# Mutating a minibinder against a Thermoplasmatales TPP-binding protein

The target is a thiamine pyrophosphate enzyme N-terminal TPP-binding domain-containing protein from Thermoplasmatales.

Target sequence: MVSYTKKILEFLKSSGINDIFMVSGTDYASFIEEYSKGGDFPNIIVIPHEITAVSAALGYSMSSKIGVAFIHTTPGTANSIGIIMNAYSARRPLLIIAGRSPNTLKGDASRNLRIHWGQEAKDQGEMVRQWVKFEFEIRDRSQVIQTLKRAIRIAEEEPAGPVYISIPREITIDEAL

Starting binder sequence: SKRLKRILKDFEKEKNELIKEMYSVLKQMKKNKGKNSEAYKGIKAVFKGEIKEMYEMMKDFKKMVKKLS

Folding the sequences together gives this model.
Amino acid sequence: MVSYTKKILEFLKSSGINDIFMVSGTDYASFIEEYSKGGDFPNIIVIPHEITAVSAALGYSMSSKIGVAFIHTTPGTANSIGIIMNAYSARRPLLIIAGRSPNTLKGDASRNLRIHWGQEAKDQGEMVRQWVKFEFEIRDRSQVIQTLKRAIRIAEEEPAGPVYISIPREITIDEAL
Amino acid sequence: SKRLKRILKDFEKEKNELIKEMYSVLKQMKKNKGKNSEAYKGIKAVFKGEIKEMYEMMKDFKKMVKKLS
Repeated sequence: MVSYTKKILEFLKSSGINDIFMVSGTDYASFIEEYSKGGDFPNIIVIPHEITAVSAALGYSMSSKIGVAFIHTTPGTANSIGIIMNAYSARRPLLIIAGRSPNTLKGDASRNLRIHWGQEAKDQGEMVRQWVKFEFEIRDRSQVIQTLKRAIRIAEEEPAGPVYISIPREITIDEAL
Repeated sequence: SKRLKRILKDFEKEKNELIKEMYSVLKQMKKNKGKNSEAYKGIKAVFKGEIKEMYEMMKDFKKMVKKLS
């Protein structure tokens, strides 16, 4: 079975993306594992902190090629929001792929009472929605490639700008493990 | 207070680690793309601006700690 992580890396490369900036840690272990096996993938530059990864992607976009950063969840996104705002104002094509916590579990009464407000208040996309051209929360793995294809096109269409896609960990980790 | 001065030292350590990280990324990009590449130049320009902002923020934080001490 081909891992879905491999499909994502191959898709990015086939889209003309030759370099990606990826935060270190276990969130993207499946991507690093597939990368280590070799293949037609973007070069992965592993970076400890989101600020550095997103800033590198922004700087990379100065080459007229889309900058791509993979970050963890965005609880400390104040610095990332500022960098995303800079990309928006400077009209630079930037693709931010973020992991996120699993979706809210069904059947829990206390969680059900909080879903309509709590999930939206905890939605990472809400924090950046004003400063991106396109924002999407992946809910099913069948959506990933289609959404990334659309996101790249939107990021590059004039006026260029940032796009933000979140992928729940159960989708990427479940496929790769 | 001593607690505030400890926080300041920890924050400065984190700033220095981020700056070191940015230089490591630049070194890797220089090796991969060359120092004359637009990718390297773009990353360097963004990092330079952010390093300047970090130093300015650290300066302001030091002033705040001094006033509260």

All structures and binding outcomes here are computed, not measured.

## Design 1: Glu21Asp + Met29Phe

Glu21Asp + Met29Phe is a probable impairment to binding. In the binder's first helix, Glu21 lies against target Ile47, Pro48, His49 and Thr52, and hydrogen-bonds to the last two. The shorter Asp loses Ile47 and the bond to the His49 backbone. Phe29 meets the same target residues as Met: Phe21, Ile45 and Tyr60. Reduced reach at position 21 is a plausible cause, though untested alone. The starting binder remains the incumbent.

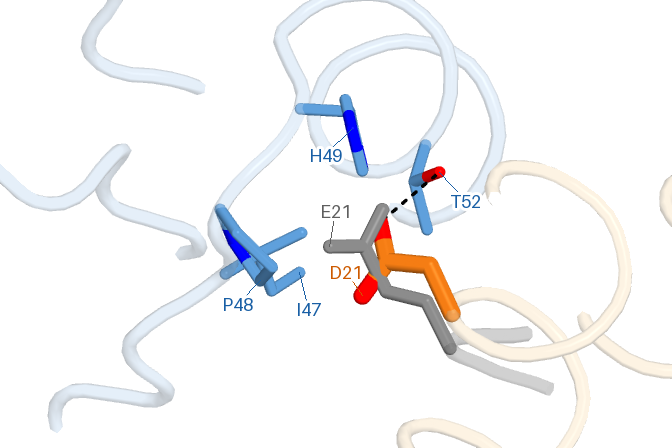
Glu21Asp beside target Ile47, Pro48, His49 and Thr52, with the old side chain gray, the new one orange and target residues blue. These views use one predicted model apiece and draw its polar contacts as dashes; the text counts only contacts that most of the models share.

## Design 2: Glu53Val + Met64Glu

Binding after Glu53Val + Met64Glu is predicted to be stronger. Both positions lie in the binder's second helix, and neither touches the target steadily before or after, so contacts do not explain the gain. Both mutations enter the new incumbent.

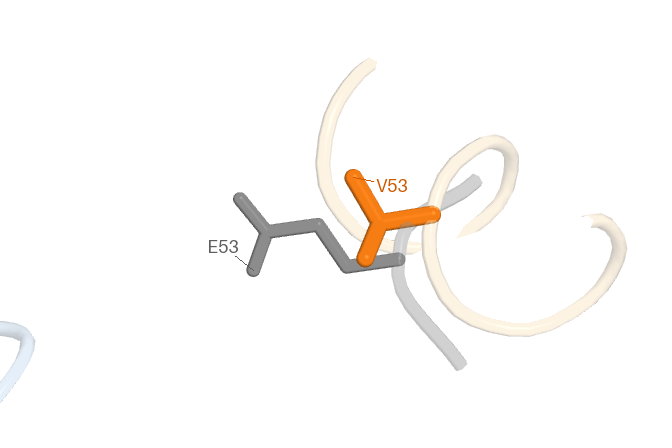
Glu53Val, with no target residue close enough to be drawn.

## Design 3: Leu18Ile + Ile43Asp

The binder with Leu18Ile + Ile43Asp is predicted to roughly match the incumbent. Ile18 rests on target His49, as Leu did. In the second helix, Ile43 packs against target Phe21, Ala56, Gly59 and Tyr60. Asp keeps Ala56 and Gly59 but trades the aromatic packing for a hydrogen bond to the Tyr60 backbone. Binder Glu14 also gains a bond to target His49. These polar gains may offset the lost packing. Neither mutation is kept.

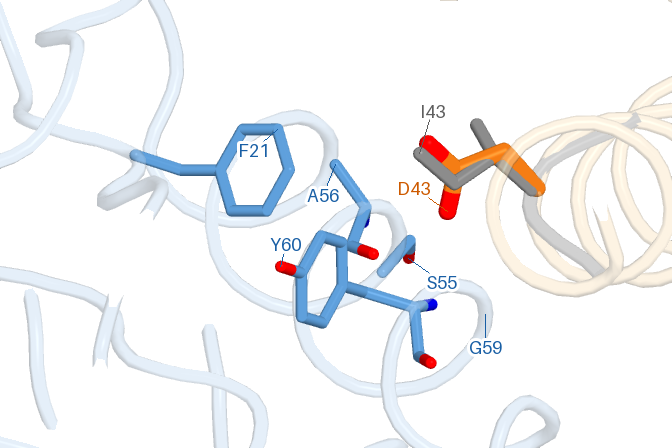
Ile43Asp among target Phe21, Ser55, Ala56, Gly59 and Tyr60.

## Design 4: Leu18Ile + Ala39Ile + Glu50Arg

With Leu18Ile + Ala39Ile + Glu50Arg, predicted affinity improves. Ile18 stays on target His49, while Ile39, in the second helix, offers target Tyr60 more nonpolar surface than Ala did. Arg50 retains Glu's hydrogen bond to target Ser55 and also reaches Ile83. Elsewhere, binder Met22 gains target Thr52 and binder Ile43 loses target Phe21. Added packing may explain the gain, but no single mutation can take the credit. All three join the incumbent.

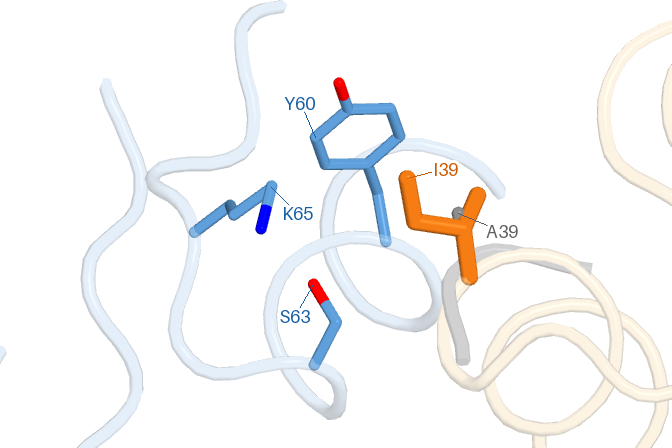
Ala39Ile near target Tyr60, Ser63 and Lys65.

## Design 5: Glu38Leu + Phe47Tyr + Arg50Gln

Glu38Leu + Phe47Tyr + Arg50Gln against the incumbent is a predicted tie. Leu38 touches target Ser63, as Glu did. In the second helix, Tyr47 preserves Phe's packing on target Thr52, Ser55 and Ala56 and adds a hydrogen bond to the Thr52 backbone. Gln50 still bonds to target Ser55 but loses Ile83, and binder Met22 leaves Thr52. The extra bond brings no net benefit here, and the incumbent stays.

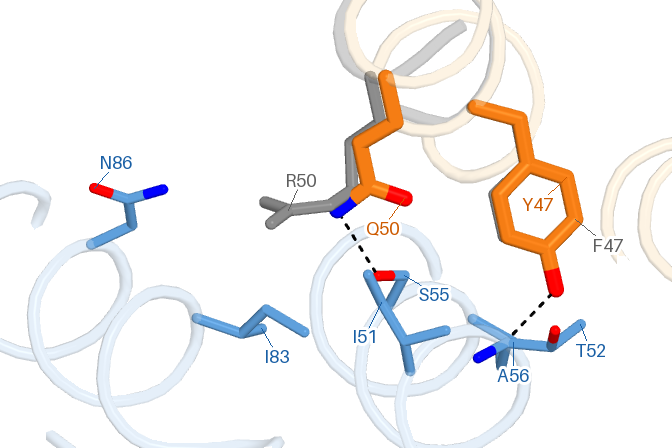
Phe47Tyr and Arg50Gln with target Ile51, Thr52, Ser55, Ala56, Ile83 and Asn86.

## Design 6: Glu14Gln + Gln28Leu + Arg50Lys

If Glu14Gln + Gln28Leu + Arg50Lys is introduced, binding is likely to be comparable. Gln14 gives up Glu's marginal contact with target His49. Leu28, in the first helix, takes over Gln's packing on target Ile45. Lys50 only grazes target Ser55, Ile83 and Asn86, which suggests that Arg's hydrogen bond is dispensable. None is adopted.

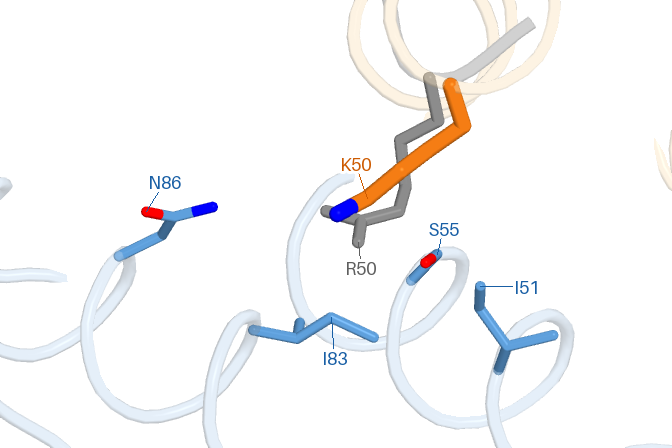
Arg50Lys near target Ile51, Ser55, Ile83 and Asn86.

## Design 7: Phe47Val + Arg50His

Phe47Val + Arg50His probably impairs binding. The small Val47 touches only target Ser55, where the Phe ring also covered Thr52 and Ala56. His50 keeps the Ser55 hydrogen bond and the Ile83 contact, adding packing on Ser55, and binder Met22 gains target Ile51. Since position 50 holds its contacts, losing the ring is the likelier cause. The incumbent stands.

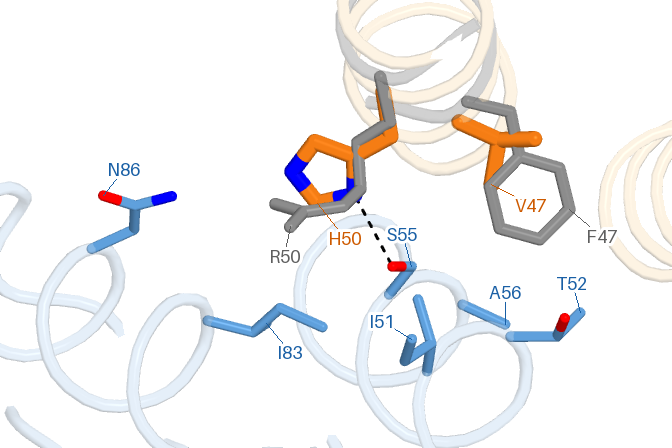
Phe47Val and Arg50His with target Ile51, Thr52, Ser55, Ala56, Ile83 and Asn86.

## Design 8: Leu8Tyr + Glu12Val

Computed binding after Leu8Tyr + Glu12Val is about the same. Both positions sit early in the first helix, where neither the old nor the new side chains engage the target steadily. The pair is set aside.

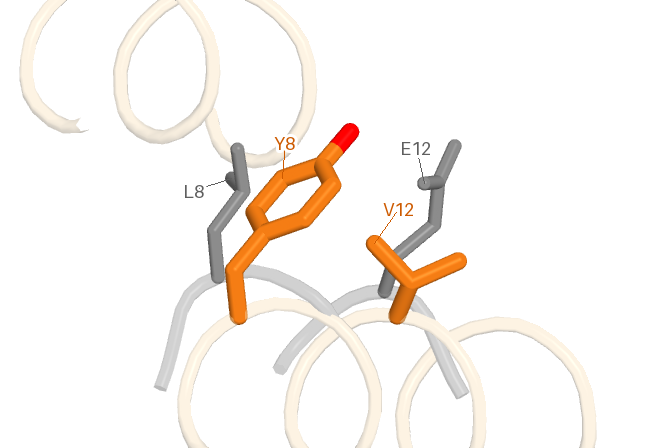
Leu8Tyr and Glu12Val, with no target residue near enough to be drawn.

## Design 9: Glu21Phe + Met22Thr + Glu38Thr

The binder with Glu21Phe + Met22Thr + Glu38Thr is predicted to fall far short of the incumbent. Phe21 of the binder still lies against target Pro48 and His49, but loses Ile47, Thr52 and all of Glu's hydrogen bonds. Thr22 hardly reaches target Thr52, on which Met packed, while Thr38 keeps target Ser63. Together with the Asp variant, this suggests that position 21 needs both length and a hydrogen-bonding tip, although neither change is isolated. All three are discarded.

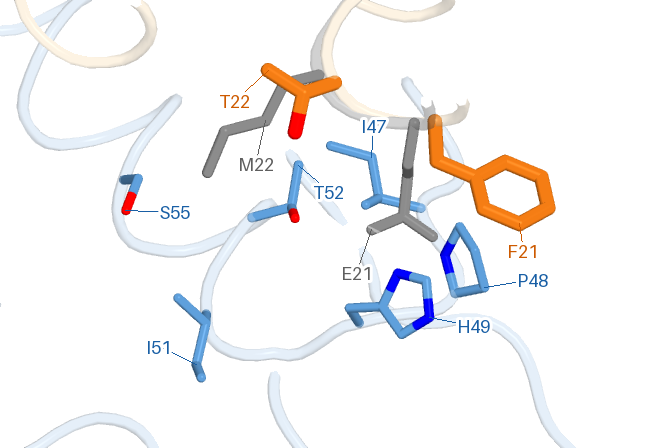
Glu21Phe and Met22Thr beside target Ile47, Pro48, His49, Ile51, Thr52 and Ser55.

## Design 10: Gln28Leu + Arg50Gln + Glu56Gln

With Gln28Leu + Arg50Gln + Glu56Gln, predicted affinity is maintained. Leu28 again replaces Gln against target Ile45, and binder position 56 has no steady contact in either form. Gln50 this time lacks the hydrogen bond and merely brushes target Ile51, Ser55 and Ile83, another sign that this position is tolerant. The incumbent is unchanged.

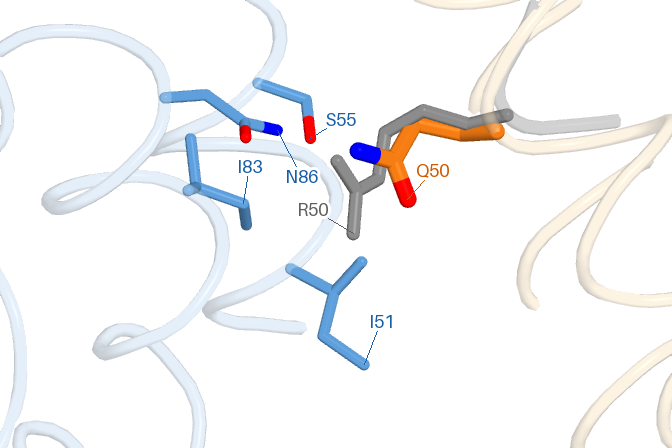
Arg50Gln near target Ile51, Ser55, Ile83 and Asn86.

## Design 11: Met29Pro + Ile39Gln + Ile43Ala

Comparing Met29Pro + Ile39Gln + Ile43Ala with the incumbent gives the incumbent a large predicted advantage. The variant cannot be placed reliably on the target, so its contacts are unknown. In the incumbent, Met29 touches target Phe21 and Ile45, Ile39 touches Tyr60, and Ile43 covers Ala56, Gly59 and Tyr60. Proline may disrupt the first helix, and Ala offers little packing surface, but their effects cannot be separated. Nothing is carried forward.

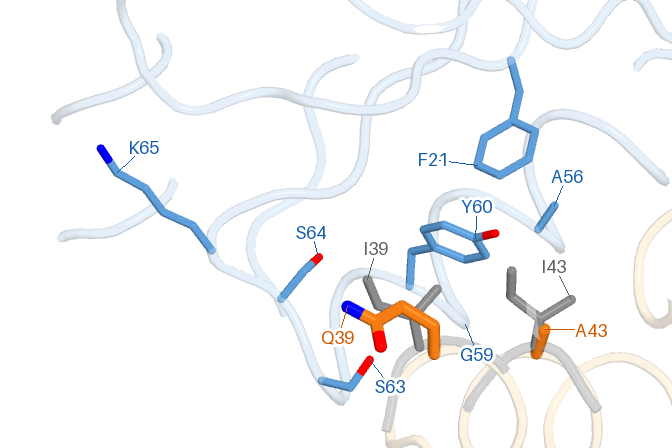
Ile39Gln and Ile43Ala with target Phe21, Ala56, Gly59, Tyr60, Ser63, Ser64 and Lys65.

## Design 12: Gln28Val + Ile39Gln

If Gln28Val + Ile39Gln is introduced, binding is expected to be similar. The shorter Val28 only skims target Ile45. Gln39 keeps Ile's contact with target Tyr60 and extends to Ser63 and Lys65, while binder Ile43 regains target Phe21. Gln39 therefore seems tolerable, and is unlikely to explain the previous loss by itself. The incumbent stays.

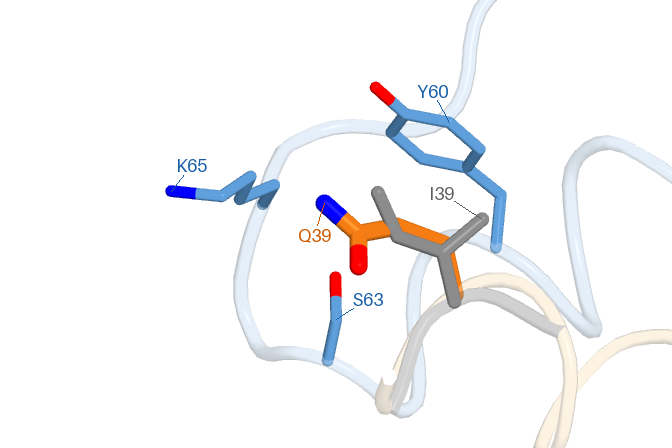
Ile39Gln near target Tyr60, Ser63 and Lys65.

## Design 13: Ile7Glu + Gln28Leu

Ile7Glu + Gln28Leu is a probable improvement in binding. Position 7, early in the first helix, has no steady target contact as Ile or Glu. Leu28 sits where Gln did on target Ile45, a suitable nonpolar partner, while binder Met29 loses that contact. Leu28 has already appeared in tied designs, so Glu7 or the combination may matter, but the contacts do not show how. Both mutations pass into the incumbent.

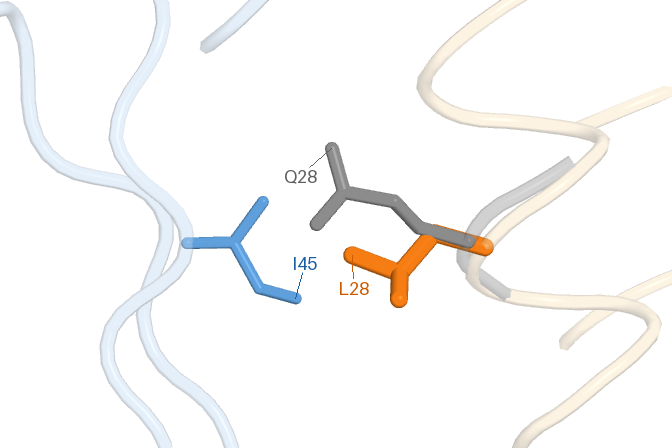
Gln28Leu beside target Ile45.

## Design 14: Lys15Met + Met57Glu

Binding after Lys15Met + Met57Glu is modelled as essentially unchanged. Neither position, one in each helix, makes steady target contact before or after. Binder Glu21 picks up packing on target Ile47 and Thr52, and binder Met29 on target Ile45, without evident benefit. Neither mutation is retained.

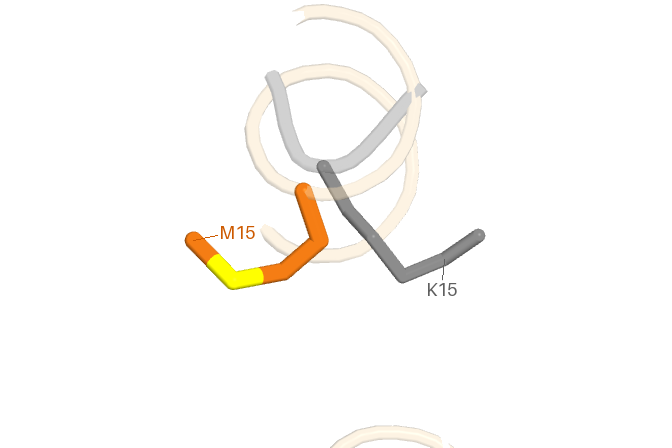
Lys15Met, with no target residue close enough to be drawn.

## Design 15: Ile18Leu + Ile39Trp

The binder with Ile18Leu + Ile39Trp is predicted to underperform the incumbent. Leu18, the starting residue, still packs on target His49. Trp39 keeps target Tyr60 and adds packing and a hydrogen bond at Ser63. Binder Met29 and Phe47 also regain target Phe21 and Thr52, respectively. These added contacts do not explain the decline: Trp may be too bulky, or Ile may suit position 18 better. The incumbent keeps both isoleucines.

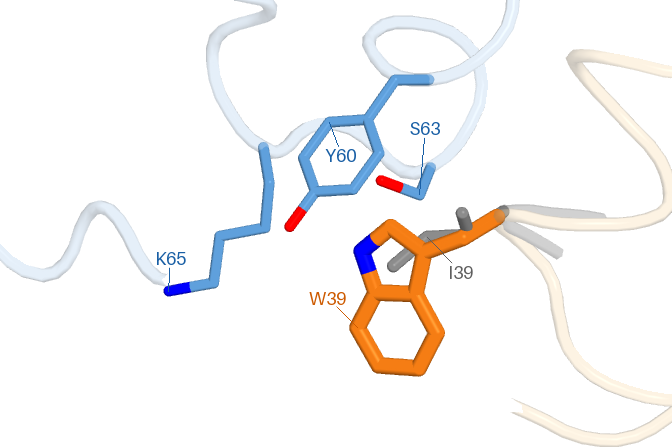
Ile39Trp near target Tyr60, Ser63 and Lys65.

## Design 16: Ile18Asn + Met22Phe + Ile43Gln

With Ile18Asn + Met22Phe + Ile43Gln, predicted affinity worsens sharply. Asn18 scarcely contacts target His49, where Ile packed, while Phe22 keeps Met's contact with target Thr52. Gln43 stays on target Gly59 and hydrogen-bonds to the Ala56 backbone, but loses packing on Ala56 and Tyr60. Binder Glu21 loses its bond to the His49 backbone, although it gains packing on Thr52, and binder Met29 gains target Phe21. Because Asp43 appears in a tied design, polarity at 43 is not a sufficient explanation, and the weakened hold on His49 may contribute. The incumbent stands.

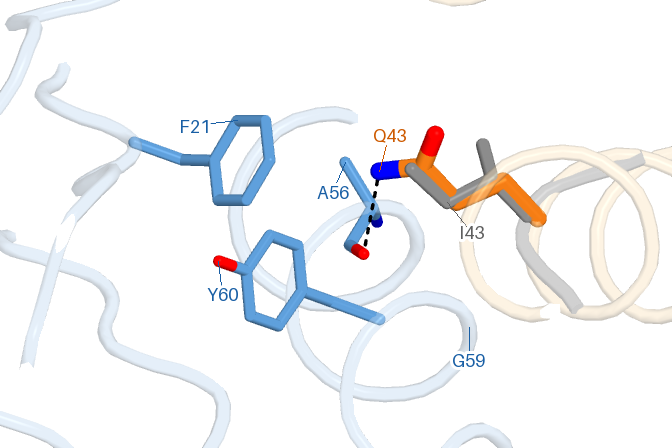
Ile43Gln among target Phe21, Ala56, Gly59 and Tyr60.

## Design 17: Asn32Gln + Ala45Lys

Asn32Gln + Ala45Lys against the incumbent is a predicted draw. Both longer side chains reach the target where their predecessors had no steady contact. Gln32, in the first helix, hydrogen-bonds to target Asn43, and Lys45, in the second, packs on target Met62. Binder Met29 also regains target Phe21 and Ile45. The new contacts may be too peripheral to help, and neither mutation is kept.

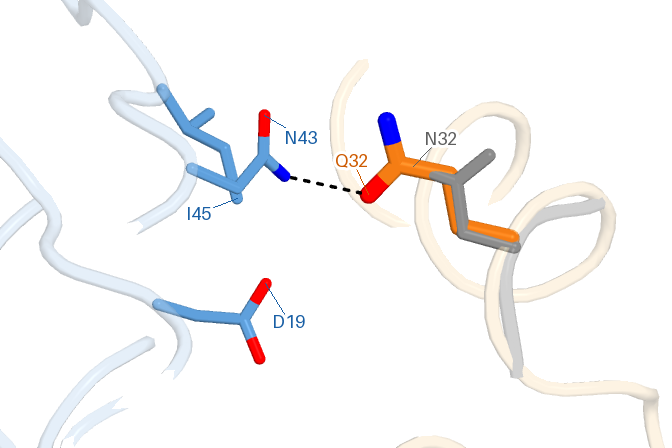
Asn32Gln near target Asp19, Asn43 and Ile45.

## The resulting binder

Design 13 is the best overall, carrying Ile7Glu + Leu18Ile + Gln28Leu + Ala39Ile + Glu50Arg + Glu53Val + Met64Glu. It is predicted to bind far better than the starting binder, with a confidently modelled interface.

Final sequence: SKRLKRELKDFEKEKNEIIKEMYSVLKLMKKNKGKNSEIYKGIKAVFKGRIKVMYEMMKDFKKEVKKLS

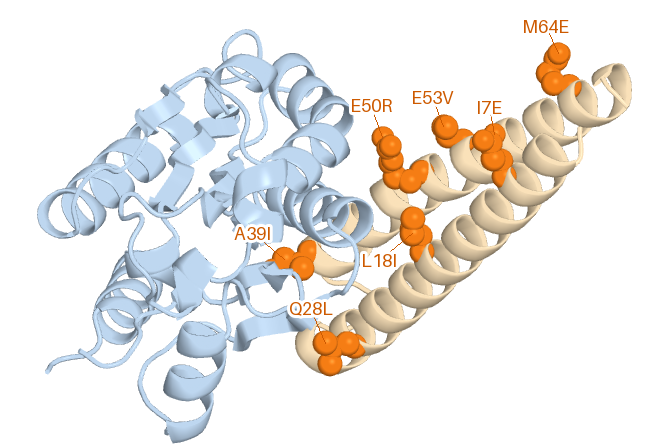
The final complex, with the target pale blue, the binder pale orange and side chains that differ from the start as orange spheres.

## What this target wants from a binder

Since mutations are always tested together, preferences at single positions remain inferences. On the binder's first helix, the predictions favor Glu21, long enough to hydrogen-bond to target His49, including its backbone, and to Thr52. Nonpolar residues surround it: Ile18 on target His49, Met22 on Thr52, Val25 on Ile47 and Leu28 on Ile45. Binder Lys33 forms a salt bridge with target Asp19, though neither it nor Val25 is varied.

On the second helix, the predictions favor an aromatic ring at 47, Phe or Tyr, over target Ser55 and Ala56. They also favor a medium-sized residue at 39, Ile or Gln, against target Tyr60. Binder Ile43 covers target Ala56, Gly59 and Tyr60, and the unvaried Val46 covers Ser55, Leu58 and Gly59. Binder position 38, against target Ser63, appears tolerant, as does 50, which accepts Arg, Lys or Gln.

The predictions disfavor combinations that shorten Glu21 or remove its polar tip, shrink Phe47, or put proline at 29. Asn18, Trp39, and Ala or Gln at 43 also occur only in designs predicted to be weaker. Extra contacts alone do not reliably raise predicted affinity, while positions away from the interface, such as 53 and 64 together, can.